The target was bacterial mercuric reductase.

Target sequence: MKTIELHVTGMTCEGCENTVMKAVNELDGVTESMASHVEELTVVSYDTTLTNPEAITAAIEKVGYTVEGPVIKQSPVE

Starting antibody Fv, numbered sequentially along each chain: VH: QVQLVQSGSEVKKPGASVKVSCKASGYTFTDYLISWVRQAPGQGLEWMGWIDPKNGKTKYGNNLQGRVTVTTDTSTATAYMEVRSLTSDDTAVYYCARNTISVSEEAFGVWGQGTLVTVSS VL: DVVMTQSPLSLPVTLGQPASISCRSSQSLDDSDGSTSVNWFQQRPGQSPRRLIYKVSNRSSGVPDRFSGSGSGTTFTLKISRVEAEDVGIYYCMQFDIFLSTFGQGTKVEIK

All structures and effects on binding were computed predictions, not measurements.

## Trial 1: Changes in three loops

The starting design was the first reference. Heavy-chain K54->S, T100->G and I101->T were combined with light-chain S35->G. On the target, the lysine had paired with E17, the threonine had touched E39, the isoleucine had nestled among M34, A35, S36, L41 and V43, and the serine had lain along T3 to E5.

The set was predicted to destabilize the complex greatly and was dropped. No reliable pose emerged. Losing the isoleucine's hydrophobic bulk was a plausible cause, but no change was isolated.

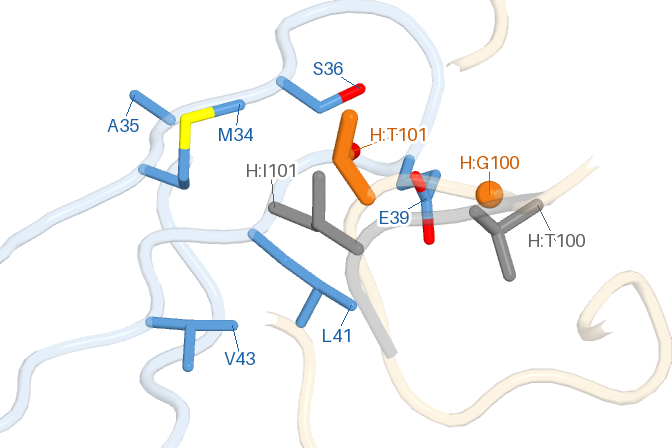
Heavy-chain I101->T and T100->G overlaid on the reference pose near target M34, E39, L41 and V43, with old side chains gray, new ones orange and target residues blue. Throughout, dashed lines are the polar contacts of just the one model drawn; the discussion ignores those that don't recur across predictions.

## Trial 2: Heavy-chain 55

Heavy-chain N55->Q lengthened an amide that had only grazed target E14, N18 and M21. The change was predicted to be advantageous and entered the reference. Glutamine hydrogen-bonded to target E17, suggesting that the extra methylene brought the amide within reach of the helix.

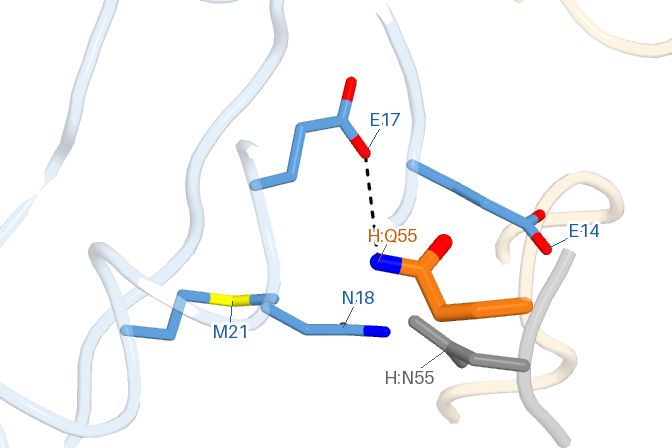
Heavy-chain N55->Q beside target E14, E17, N18 and M21.

## Trial 3: Light-chain 35

Light-chain S35->G removed a side chain lying against target T3, I4 and E5. By the model, this variant was more likely to bind, and it became the reference. The glycine formed a backbone-to-backbone hydrogen bond with target T3, while light-chain D33 and heavy-chain V103 gained backbone hydrogen bonds to target E5. The loop had probably settled into better alignment with the strand.

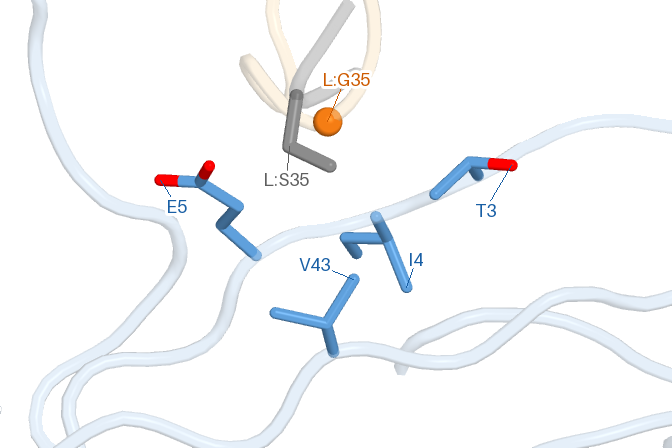
Light-chain S35->G against target T3, I4 and E5.

## Trial 4: Changes in both chains

Heavy-chain D52->G and V103->A accompanied light-chain G34->S and G35->V. The aspartate had touched target M34, close to the like charge of E17, and the valine had bonded to target E5 through its backbone. Light-chain G34 had brushed target E5, while G35 had bonded to target T3.

Predicted to stabilize the complex, all four were carried into the reference. The pose shifted. Light-chain V35 kept the backbone bond and added packing against target T3, I4 and E5, and heavy-chain K54 reached the backbone of target C13. Fuller packing and relief of charge repulsion may both have contributed.

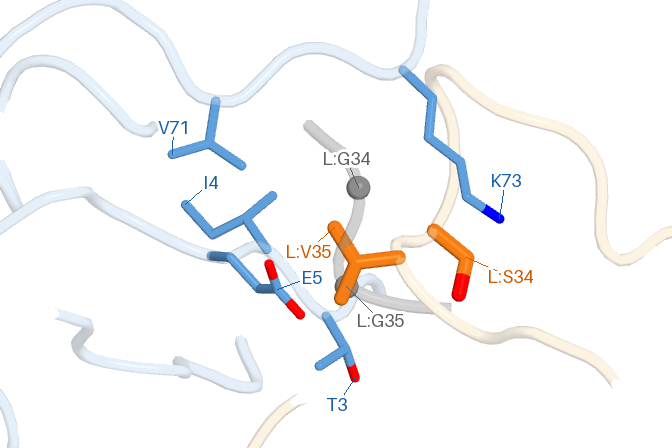
Light-chain G35->V and G34->S near target T3, I4, E5 and K73.

## Trial 5: Light-chain 35 revisited

Light-chain V35->G took away the side chain covering target T3, I4 and E5. This was predicted to be damaging, so valine stayed. The backbone bond survived, but the packing disappeared, along with some contacts of heavy-chain K54 and Q55. With glycine favored over serine earlier, the site seemed to reward a nonpolar side chain rather than size alone.

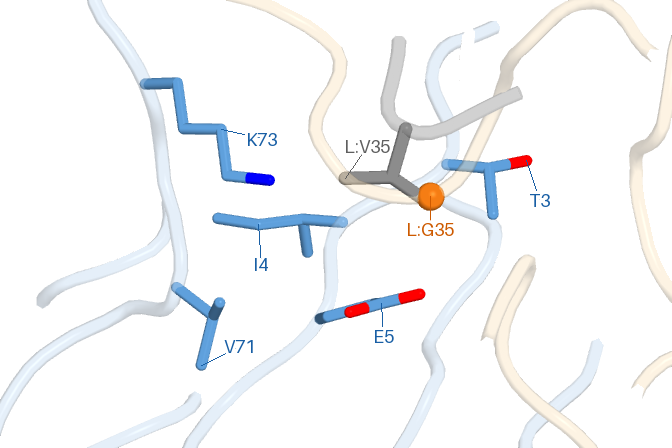
Light-chain V35->G beside target T3, I4 and E5.

## Trial 6: Heavy-chain 54

Heavy-chain K54->S replaced a lysine that had formed a salt bridge with target E17, touched H37 and bonded to the C13 backbone. The change was predicted to be tolerated, with no clear gain, and the reference stood. Serine hydrogen-bonded to target E17, perhaps compensating because exposed salt bridges often yield little once the cost of shedding water is paid.

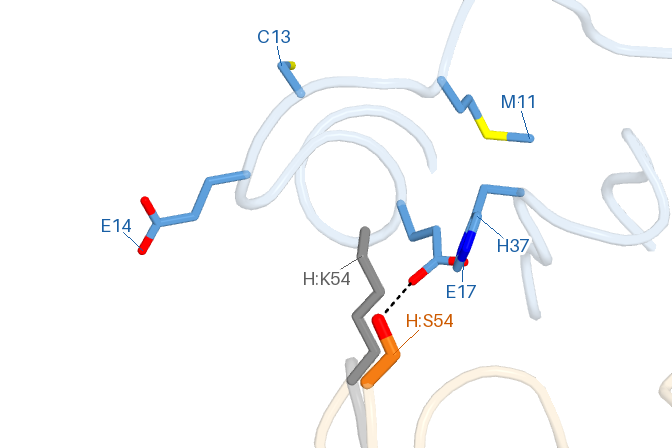
Heavy-chain K54->S near target C13, E17 and H37.

## Trial 7: CDR-H3 and CDR-L1

Heavy-chain I101->F and S102->G came with light-chain D30->I and S34->N. Both heavy-chain residues had hydrogen-bonded to target E39, with the isoleucine also covering the patch around M34 and V43. Both light-chain residues had skimmed target K73.

The model made this variant far less likely to bind, and it was set aside. In a shifted pose, phenylalanine still reached the patch, but the bonds to target E39 vanished, as did the heavy-chain K54 salt bridge. The ring may have displaced the loop, although the other changes could share the blame.

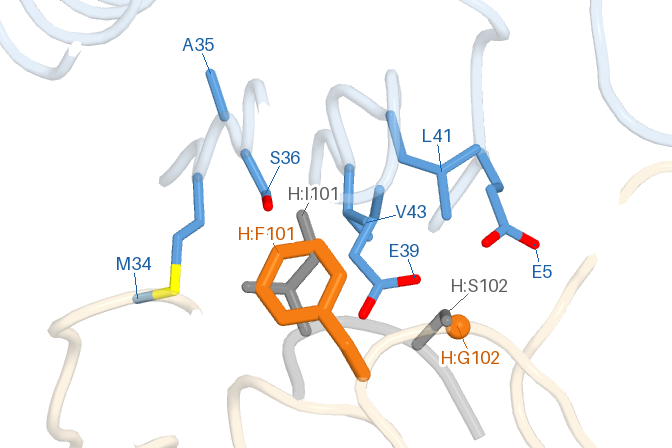
Heavy-chain I101->F and S102->G among target M34, E39, L41 and V43.

## Trial 8: Light-chain 34

Light-chain S34->G reverted a residue in faint contact with target T3 and K73. Predicted stability was essentially unchanged, and serine was retained. Glycine merely brushed target E5 and K73, so the serine had probably contributed little in trial 4.

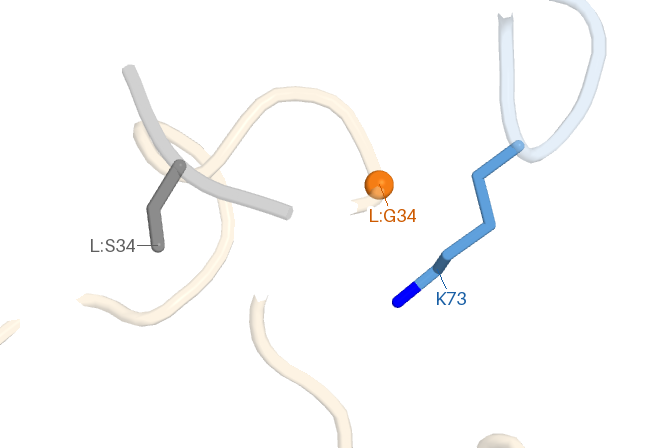
Light-chain S34->G near target K73, with the old binder overlaid on the new pose.

## Trial 9: Heavy-chain 33

Heavy-chain L33->A shortened a leucine that had scarcely reached target M34. A large destabilization was predicted, and leucine stayed. The variant had no dependable pose, and so faint a contact did not explain the loss. Leucine may instead have supported the neighboring binding loops.

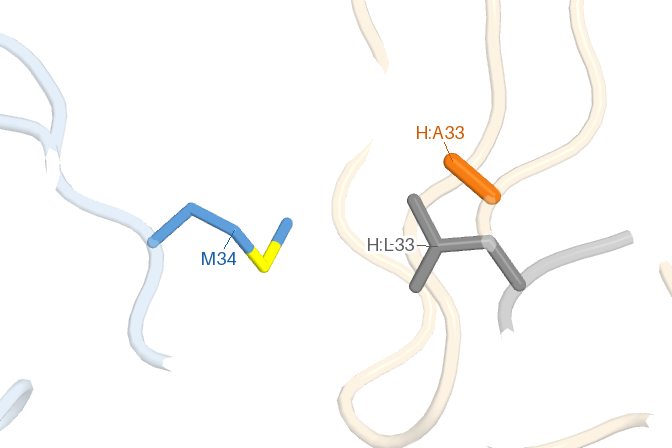
Heavy-chain L33->A beside target M34.

## Trial 10: Heavy-chain 57

Heavy-chain K57->I replaced a lysine that had paired with target E32 and leaned on M34. The change was predicted to be severely damaging and was discarded. Isoleucine touched target M21 and M34, but the salt bridge was gone, and heavy-chain K54 lost its hold on target C13 and E17. Hydrophobic contact apparently could not replace a flexible, charged side chain that helped position the loop.

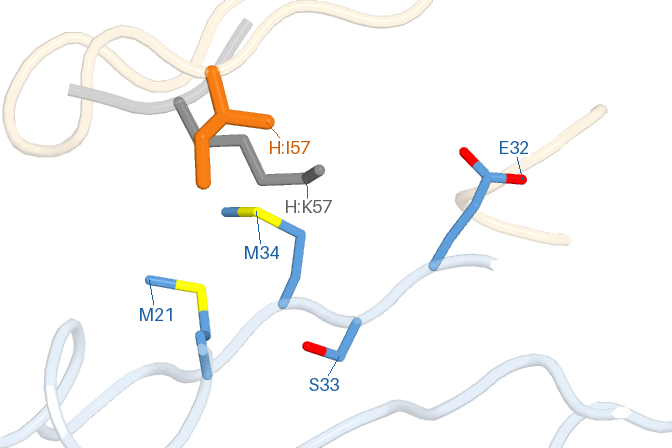
Heavy-chain K57->I near target M21, E32 and M34.

## Trial 11: Light-chain 34 revisited

Light-chain S34->D put an acid where serine had grazed target T3 and K73. It was predicted to be neutral, leaving the reference in place. Aspartate bonded to target K73 through its backbone, without forming a salt bridge. The similar showing of serine, glycine and aspartate suggested a peripheral side chain.

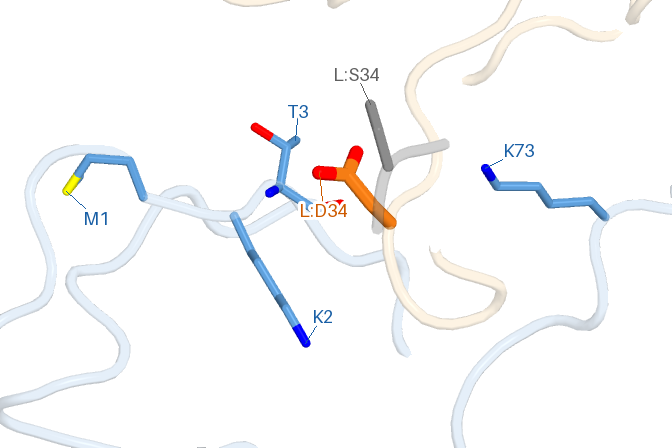
Light-chain S34->D near target K2, T3 and K73.

## Trial 12: Heavy-chain 55 revisited

Heavy-chain Q55->R exchanged a glutamine that by then rested against target E17, M21 and M34 and hydrogen-bonded with N18 and A35. Binding became much less likely, by the model, so glutamine remained. Arginine found no lasting partner, and heavy-chain K54 shifted from target C13 and H37 toward E14. Despite the nearby acids, arginine was probably too large for this niche.

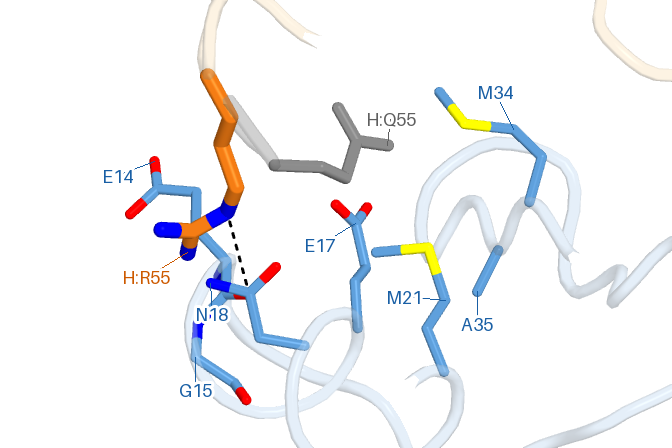
Heavy-chain Q55->R beside target E17, N18, M21, M34 and A35.

## Trial 13: CDR-H2, CDR-H3 and CDR-L1

Heavy-chain G52->L, Q55->Y and T100->N were joined by light-chain D31->E. On the target, the glycine had skimmed M34, the glutamine had bridged helix and strand, the threonine had touched E39, and the aspartate had grazed K73 and S75.

Together they were predicted to destabilize the complex strongly, and none was kept. Tyrosine bonded to target E14 and E17, and asparagine to E39, while the other two stayed marginal. Heavy-chain K54 again moved toward target E14. The resemblance to the arginine variant suggested crowding at heavy-chain position 55, though this trial could not isolate it.

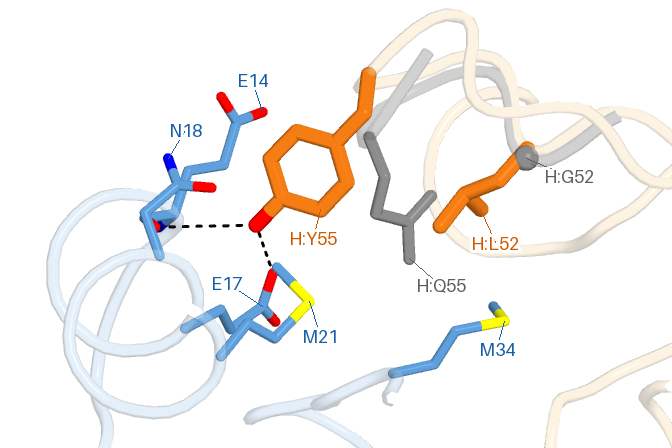
Heavy-chain Q55->Y and G52->L near target E14, E17, M21 and M34, with the old binder overlaid on the new pose.

## Trial 14: Light-chain 31

Light-chain D31->S removed a charge at the fringe of target K73 and S75. The model predicted a tolerated change with no advantage, and the reference was kept. Serine made no persistent contact, implying that the aspartate had gained little from the nearby lysine.

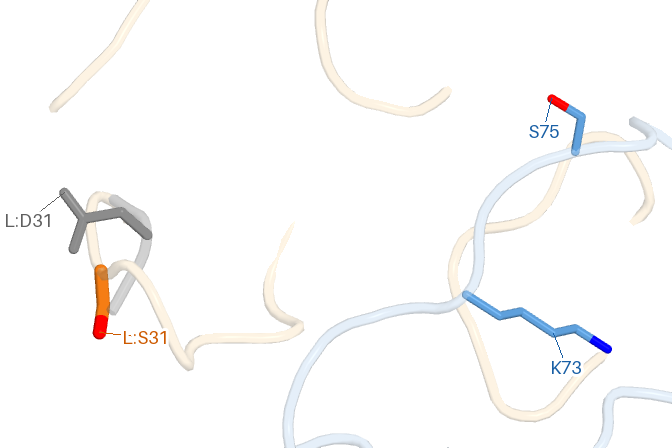
Light-chain D31->S near target K73 and S75.

## Trial 15: Heavy-chain 50 and CDR-L1

Heavy-chain W50->Y was combined with light-chain L29->N, D31->F and D33->N. The tryptophan had pressed on target M34, and the leucine's backbone had bonded to target K73. Light-chain D31 had been marginal, whereas D33 had formed a salt bridge with target K2.

The combination was predicted to be damaging and was not adopted. Tyrosine hardly reached target M34, light-chain N29 and F31 had no steady partners, and light-chain N33 lay against target E5. Reduced aromatic packing and the lost charge pair were plausible but inseparable causes.

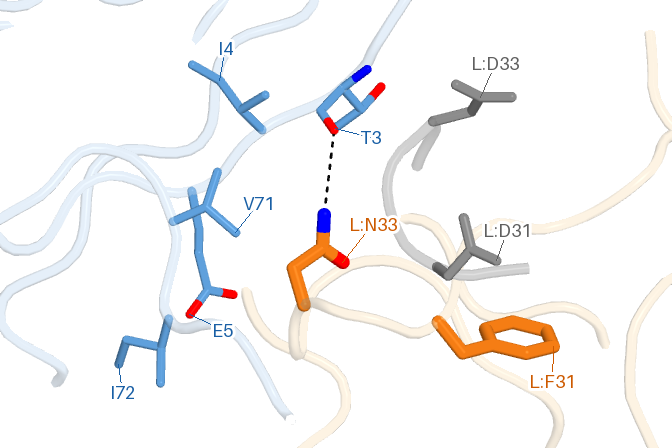
Light-chain D33->N and D31->F near target T3, I4, E5 and V71, with the old binder overlaid on the new pose.

## What the predictions favored

The best design came from trial 4 and was, by the model, far more likely to bind than the start. It carried heavy-chain D52->G, N55->Q and V103->A, with light-chain G34->S and S35->V.

Final sequence: VH: QVQLVQSGSEVKKPGASVKVSCKASGYTFTDYLISWVRQAPGQGLEWMGWIGPKQGKTKYGNNLQGRVTVTTDTSTATAYMEVRSLTSDDTAVYYCARNTISASEEAFGVWGQGTLVTVSS VL: DVVMTQSPLSLPVTLGQPASISCRSSQSLDDSDSVTSVNWFQQRPGQSPRRLIYKVSNRSSGVPDRFSGSGSGTTFTLKISRVEAEDVGIYYCMQFDIFLSTFGQGTKVEIK

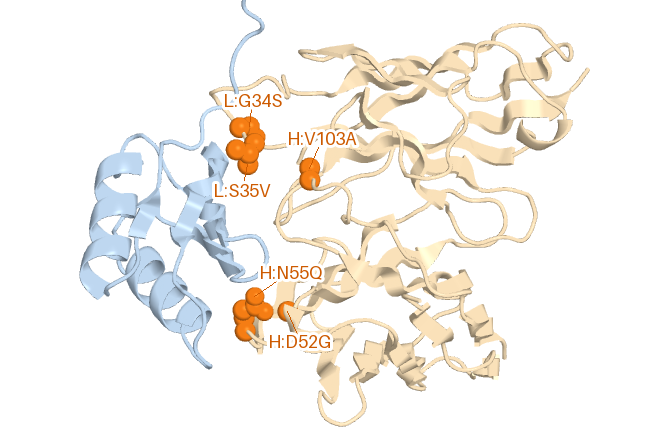
The final complex, with the target pale blue, the binder pale orange and side chains differing from the start as orange spheres.

The predictions favored hydrophobic cover for the target's strands around M34 and V43, supplied by heavy-chain W50 and I101 and light-chain I98 and F99. Polar contacts surrounded this center: heavy-chain K57 and K59 met target E32, heavy-chain S102 met target E39, and light-chain D33 met target K2.

Single changes gave the firmest guidance. In the heavy chain they favored leucine at 33, glutamine's long neutral amide at 55 and lysine at 57. At light-chain 35 they favored a compact nonpolar valine. Heavy-chain 54 and light-chain 31 and 34 accepted the small replacements tried alone.

The changes to avoid were trimming heavy-chain L33, making K57 hydrophobic and enlarging Q55. Less certainly, because the evidence came from combined changes, the predictions also disfavored an acid at heavy-chain 52 near target E17, and any disturbance of heavy-chain I101 and the loop's hydrogen bonds to target E39.